Substitutions in a minibinder against a Micromonospora ESX-1 secretion-associated protein

The target is an ESX-1 secretion-associated protein from Micromonospora.

Target sequence: MVSEFSMNTGKLGELASEMSGTAESLRSGVLPTIEYLRLPSGAAPAFDAGFSAAYDEMHETTTQAVSALAAALGEVAQGLGRVVQHYQTMEQRHGQSFDTALD

Starting binder sequence: EEESESFSAAVAKLLELNEALVEAVESGDSEEASELLKEIKKFLKTKVSKLSKSFQKKFEEAFEESGGDPEESEELLSLFRDFEKFFPKSLS

Backbone model:
Amino acid sequence: MVSEFSMNTGKLGELASEMSGTAESLRSGVLPTIEYLRLPSGAAPAFDAGFSAAYDEMHETTTQAVSALAAALGEVAQGLGRVVQHYQTMEQRHGQSFDTALD
Amino acid sequence: EEESESFSAAVAKLLELNEALVEAVESGDSEEASELLKEIKKFLKTKVSKLSKSFQKKFEEAFEESGGDPEESEELLSLFRDFEKFFPKSLS
Repeated sequence: MVSEFSMNTGKLGELASEMSGTAESLRSGVLPTIEYLRLPSGAAPAFDAGFSAAYDEMHETTTQAVSALAAALGEVAQGLGRVVQHYQTMEQRHGQSFDTALD
Repeated sequence: EEESESFSAAVAKLLELNEALVEAVESGDSEEASELLKEIKKFLKTKVSKLSKSFQKKFEEAFEESGGDPEESEELLSLFRDFEKFFPKSLS
């Protein structure tokens, strides 16, 4: 028996907002900054195409990783909304059971 | 909200490391450039992993306090796991 059956939807809602806000910060602030990074072309003839390819791979994996984290945060935030709605429905059904029993 | 503020610090550090890398490339210092590239990769992997773990922990604590269904929790948490696929082992 859980006295916590009344859902703490406020805490879950605050977390969902934080996740959504973080996802937006990653997409609108962090990703454009990463996209700005580049090696200067032709600046160091001592370097071969292998180093340039390694830099490009780092740049691409960074973009992909940050994008994936932003997407995960957004999806979990939406999933939290579904969970909150589910528990609010459960609370209604328990209250309705009491009313029905009194009739 | 505090997690958003830490992104500004991480971005500033990334820009600093990349500027040092560019300077090493322009000087022809190939050893320094290679070390800085490794440092950038490690920094990014560490920061992305720590951020993901921080939110996973916050989620687990908030969800458990609410009496949530463990199956629903596990399904959502699976979205945070396995960032290693974005950082191939040859780059770590």

All structures and effects on binding described here are computed predictions, and none has been tested by experiment.

The V11F mutant is predicted to bind the target less well than the parent, meaning the best design so far, here the starting sequence. In binder helix 1, Val11 rests against target Val30 and Thr33, whereas Phe11 contacts Leu26 and Val30. Binder Leu14 also loses target Leu37, and binder Leu37 loses target Tyr55. Despite new contacts elsewhere, the larger ring may unsettle the surrounding packing.

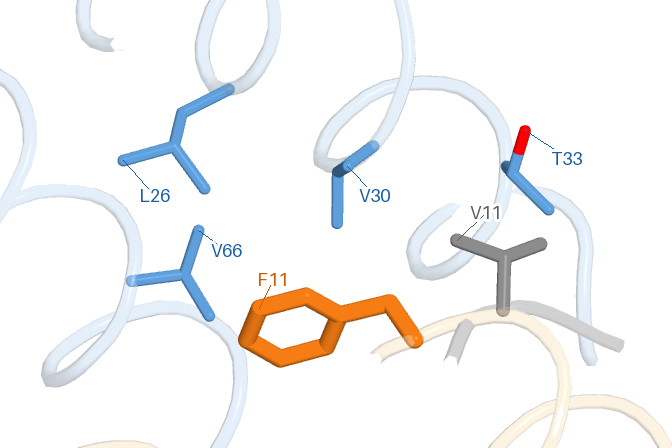
V11F, with the old side chain in gray, the new one in orange, and target Leu26, Val30, Thr33 and Val66 in blue. Throughout, dashed lines are the polar contacts of just the one model drawn; a bond that most other predictions lack is treated as absent in the text.

Per the model, L76I probably impairs recognition of the target. Leu76, in binder helix 3, only grazes target Val76 and Val83, while isoleucine packs against Val76 and Leu80. These contacts do not explain the decline.

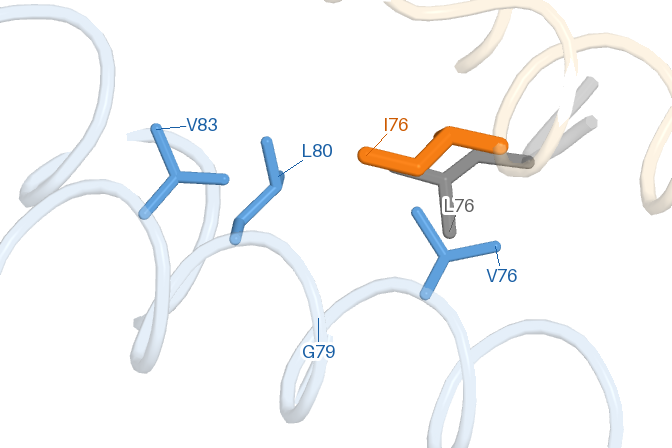
L76I with target Val76, Gly79, Leu80 and Val83.

F55A is predicted to be highly unfavorable for binding. Phe55, in binder helix 2, lies among target Leu15, Glu18, Met19, Thr22 and Leu73, and the mutant cannot be placed reliably on the target. A methyl group presumably leaves this largely hydrophobic pocket unfilled.

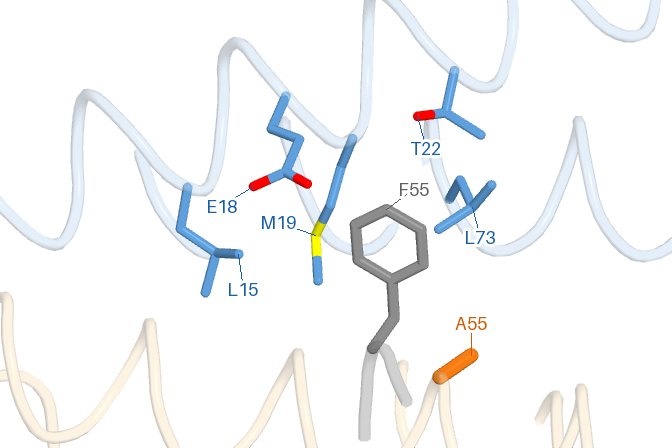
F55A laid onto the parent's pose, with target Leu15, Glu18, Met19, Thr22 and Leu73.

The L21M mutant is modeled as a worse binder than the parent. Both side chains contact target Tyr55 from helix 1. Binder Leu14 loses target Leu37 while other contacts appear, so the cause is unclear, although the more flexible methionine may cost more to hold in place.

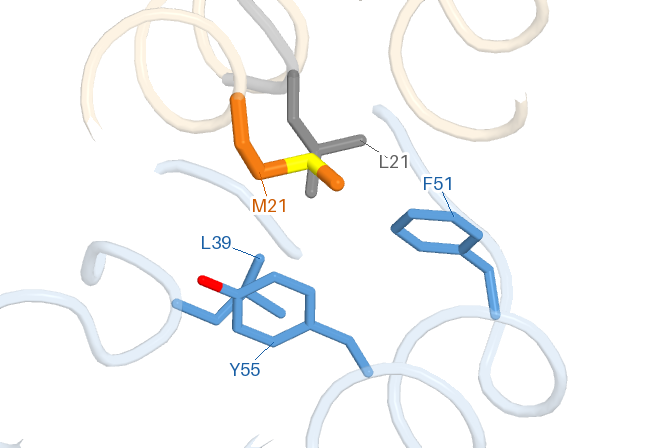
L21M with target Leu39, Phe51 and Tyr55.

Per the model, S52A and F55L together probably impair recognition severely. In the parent's helix 2, Ser52 only brushes target Leu69 while Phe55 fills its pocket; the mutant has no dependable bound arrangement. Given the F55A result, loss of the aromatic ring is the likelier cause, but S52A is not tested alone.

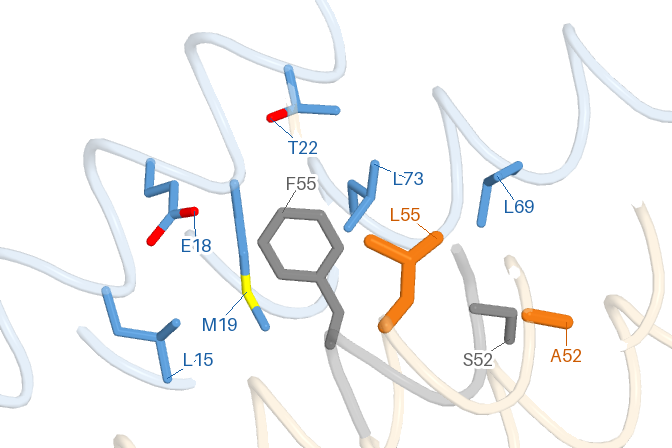
S52A and F55L laid onto the parent's pose, with target Leu15, Glu18, Met19, Thr22, Leu69 and Leu73.

The combination of L51M and L79F is predicted to be roughly neutral for binding. In helix 2, Met51 keeps target Leu69 and adds Leu26. In helix 3, Phe79 keeps target Glu75 and Val76 and adds Ala72. The broader packing brings no clear benefit, and the starting design remains the parent.

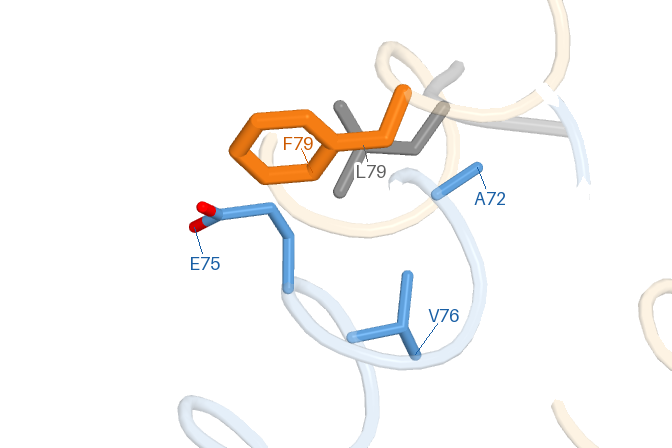
L79F with target Ala72, Glu75 and Val76.

The L37W mutant is expected to bind far less well than the parent. Binder Leu37, in helix 2, fits among target Phe51, Ala54, Tyr55 and Met58, and with tryptophan the model finds no trustworthy complex. The indole is probably too large for this site.

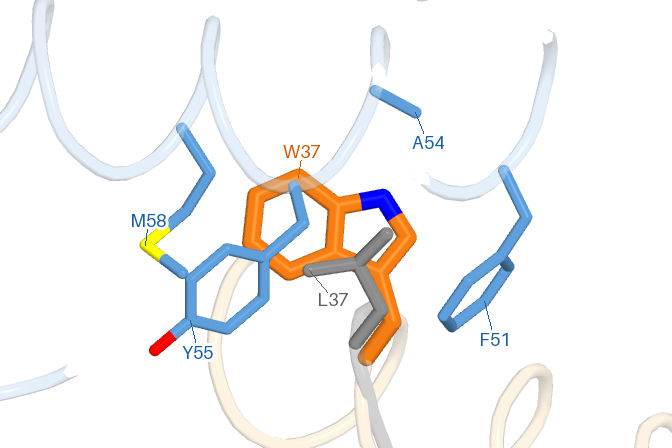
L37W laid onto the parent's pose, with target Phe51, Ala54, Tyr55 and Met58.

The model suggests that A33F impairs recognition. Like alanine, the new helix 2 residue contacts target Phe47 and Phe51, but binder Ser30 loses Phe47 and binder Leu37 loses Phe51. The added bulk appears to displace its neighbors from the target's aromatic patch.

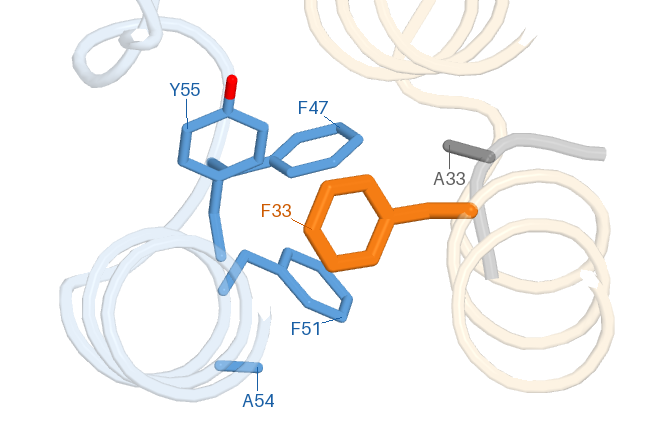
A33F with target Phe47, Phe51, Ala54 and Tyr55.

N18E is computed to be unfavorable for binding. Asn18, in binder helix 1, lies against target Leu37 and hydrogen-bonds to Tyr55. Glutamate keeps the Leu37 contact but bonds to target Thr62 instead. Placing a negative charge in these fairly nonpolar surroundings may cost more than that bond returns.

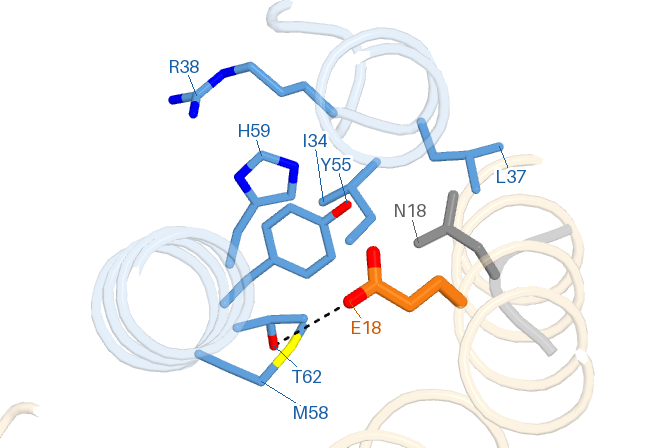
N18E with target residues including Leu37, Tyr55, Met58 and Thr62.

The L79P mutant is predicted to be a better binder than the parent and replaces it. Pro79, in helix 3, retains target Glu75 and Val76 and adds Ala72. Phenylalanine reaches Ala72 too in the neutral double mutant, so that contact is an incomplete explanation. Elsewhere, binder Ser66 gains a hydrogen bond to the target Asn8 backbone, binder Glu72 bonds to target Tyr87, and binder Leu76 settles against target Val83. Proline usually disrupts helices, but here it may adjust the backbone in a way that seats nearby residues better.

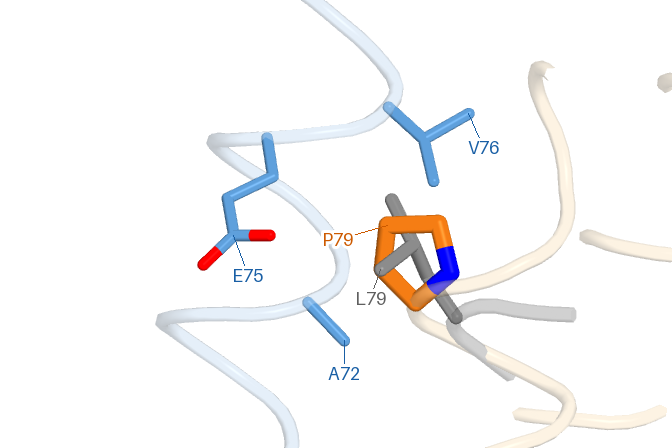
L79P with target Ala72, Glu75 and Val76.

Per the model, L37Y probably causes a large loss of recognition. Where binder Leu37 meets target Phe51, Ala54, Tyr55 and Met58, tyrosine keeps only Ala54, and binder Asn18 loses its hydrogen bond to target Tyr55. As with tryptophan, a large aromatic group seems not to fit.

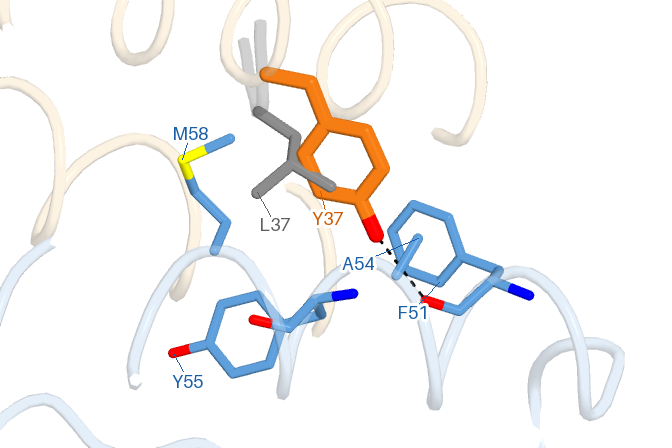
L37Y with target Phe51, Ala54, Tyr55 and Met58.

S34N is predicted to be about neutral for binding and is not kept. Ser34, in binder helix 2, scarcely reaches target Phe51. Asparagine makes fuller contact, but a polar amide probably gains little against this ring.

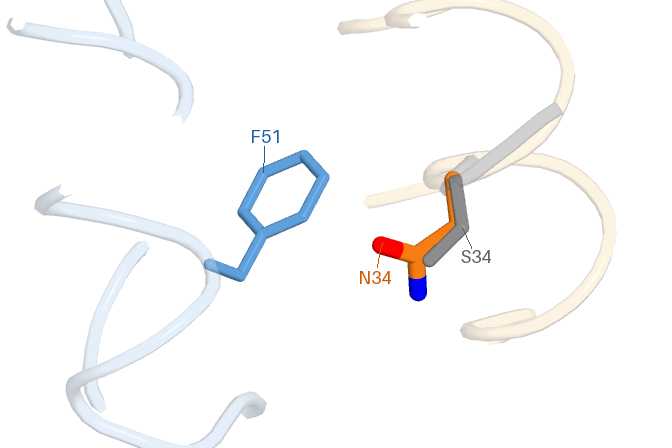
S34N with target Phe51.

The mutant carrying N18H and F59L is modeled as a better binder than the parent, and both substitutions are carried forward. His18 preserves asparagine's contact with target Leu37 and its hydrogen bond to Tyr55, and adds packing against Arg38 and Tyr55. In helix 2, Leu59 keeps target Leu15 and Leu80 but gives up Val76. Histidine may suit its site by combining a broader surface with hydrogen bonding and no negative charge, though the gain cannot be assigned to either substitution alone.

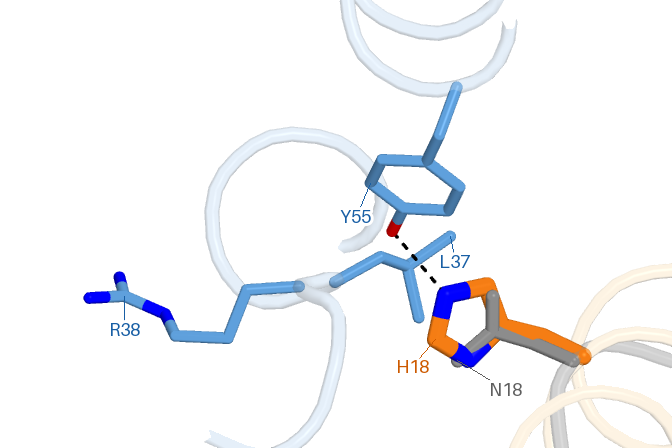
N18H with target Leu37, Arg38 and Tyr55.

Per the model, V22R probably enhances recognition, and this mutant becomes the parent. Val22, in binder helix 1, contacts only target Pro40. Arginine lies along target Leu37 and Pro40 and hydrogen-bonds to the backbone of Tyr36 and Arg38. The target helix gives way to a loop here, which likely leaves carbonyl groups free to accept bonds from the guanidinium group.

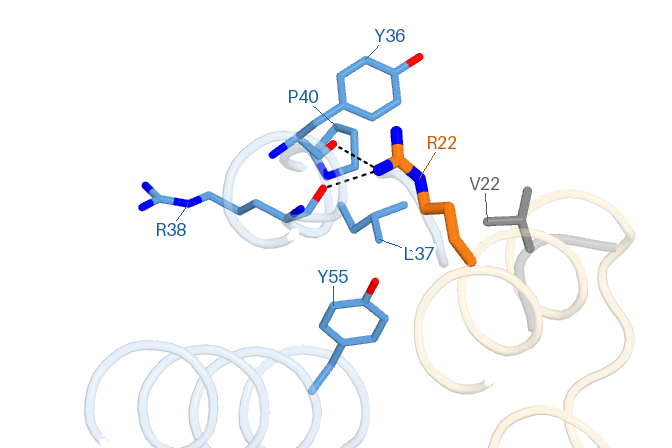
V22R with target Tyr36, Leu37, Arg38, Pro40 and Tyr55.

G68A is computed to be essentially neutral for binding, so the parent is unchanged. Gly68, in a binder loop, skims target Tyr87, and alanine makes only glancing contact with Leu12 and Tyr87. The methyl group seems too peripheral to matter.

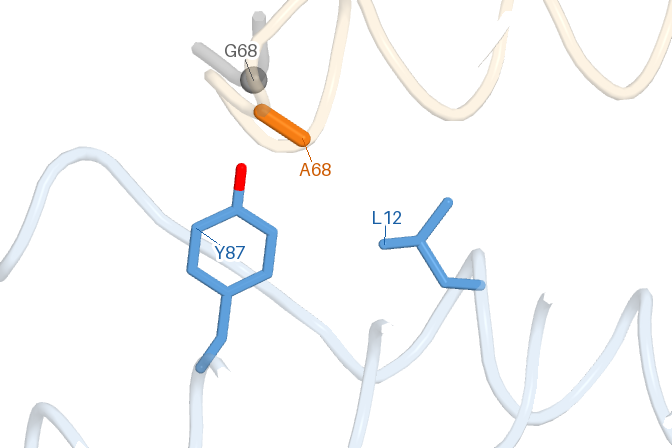
G68A with target Leu12 and Tyr87.

The E72D mutant is predicted to bind about as well as the parent and is not retained. The shorter helix 3 side chain loses target Val83 but keeps the hydrogen bond to Tyr87, which also gains a bond involving the backbone at binder Asp69. These small changes may offset one another.

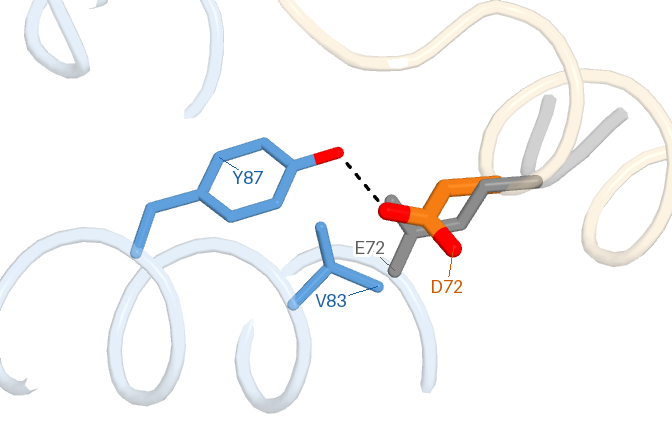
E72D with target Val83 and Tyr87.

The best design overall carries N18H, V22R, F59L and L79P. It is predicted to bind far better than the starting design, and its interface is modeled with confidence.

Final binder sequence: EEESESFSAAVAKLLELHEALREAVESGDSEEASELLKEIKKFLKTKVSKLSKSFQKKLEEAFEESGGDPEESEELLSPFRDFEKFFPKSLS

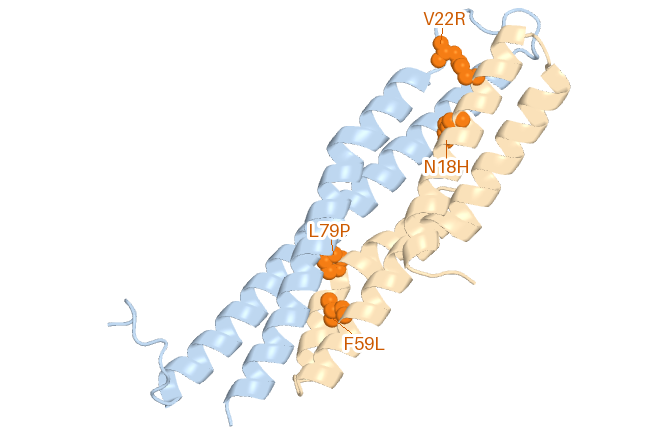
The final complex, with the target in pale blue, the binder in pale orange, and the side chains changed by N18H, V22R, F59L and L79P as orange spheres.

The predictions favor a binder that covers the target's long hydrophobic helical face with closely fitted side chains. The most sensitive positions tested are in binder helix 2. Position 55 favors phenylalanine in the pocket around target Met19, Thr22 and Leu73, and position 37 favors leucine against target Phe51, Ala54, Tyr55 and Met58. Binder Phe7, Phe63, Phe80 and Phe83 extend this modeled surface, although they are not varied here.

Polar groups are favored where they can both pack and hydrogen-bond. Arginine at binder position 22 reaches the backbone at the end of a target helix. Histidine at 18, favored together with leucine at 59, bonds to target Tyr55 when introduced and to Thr62 in the final model, so its exact partner is uncertain. Either acidic residue at binder position 72 can engage target Tyr87, and proline is favored at binder position 79.

The predictions argue against shrinking binder Phe55, placing large aromatic residues at positions 11, 33 or 37, or introducing glutamate at 18. Even the conservative L21M and L76I substitutions are disfavored, and added contact alone, as at positions 34, 51 and 79, does not ensure better predicted binding.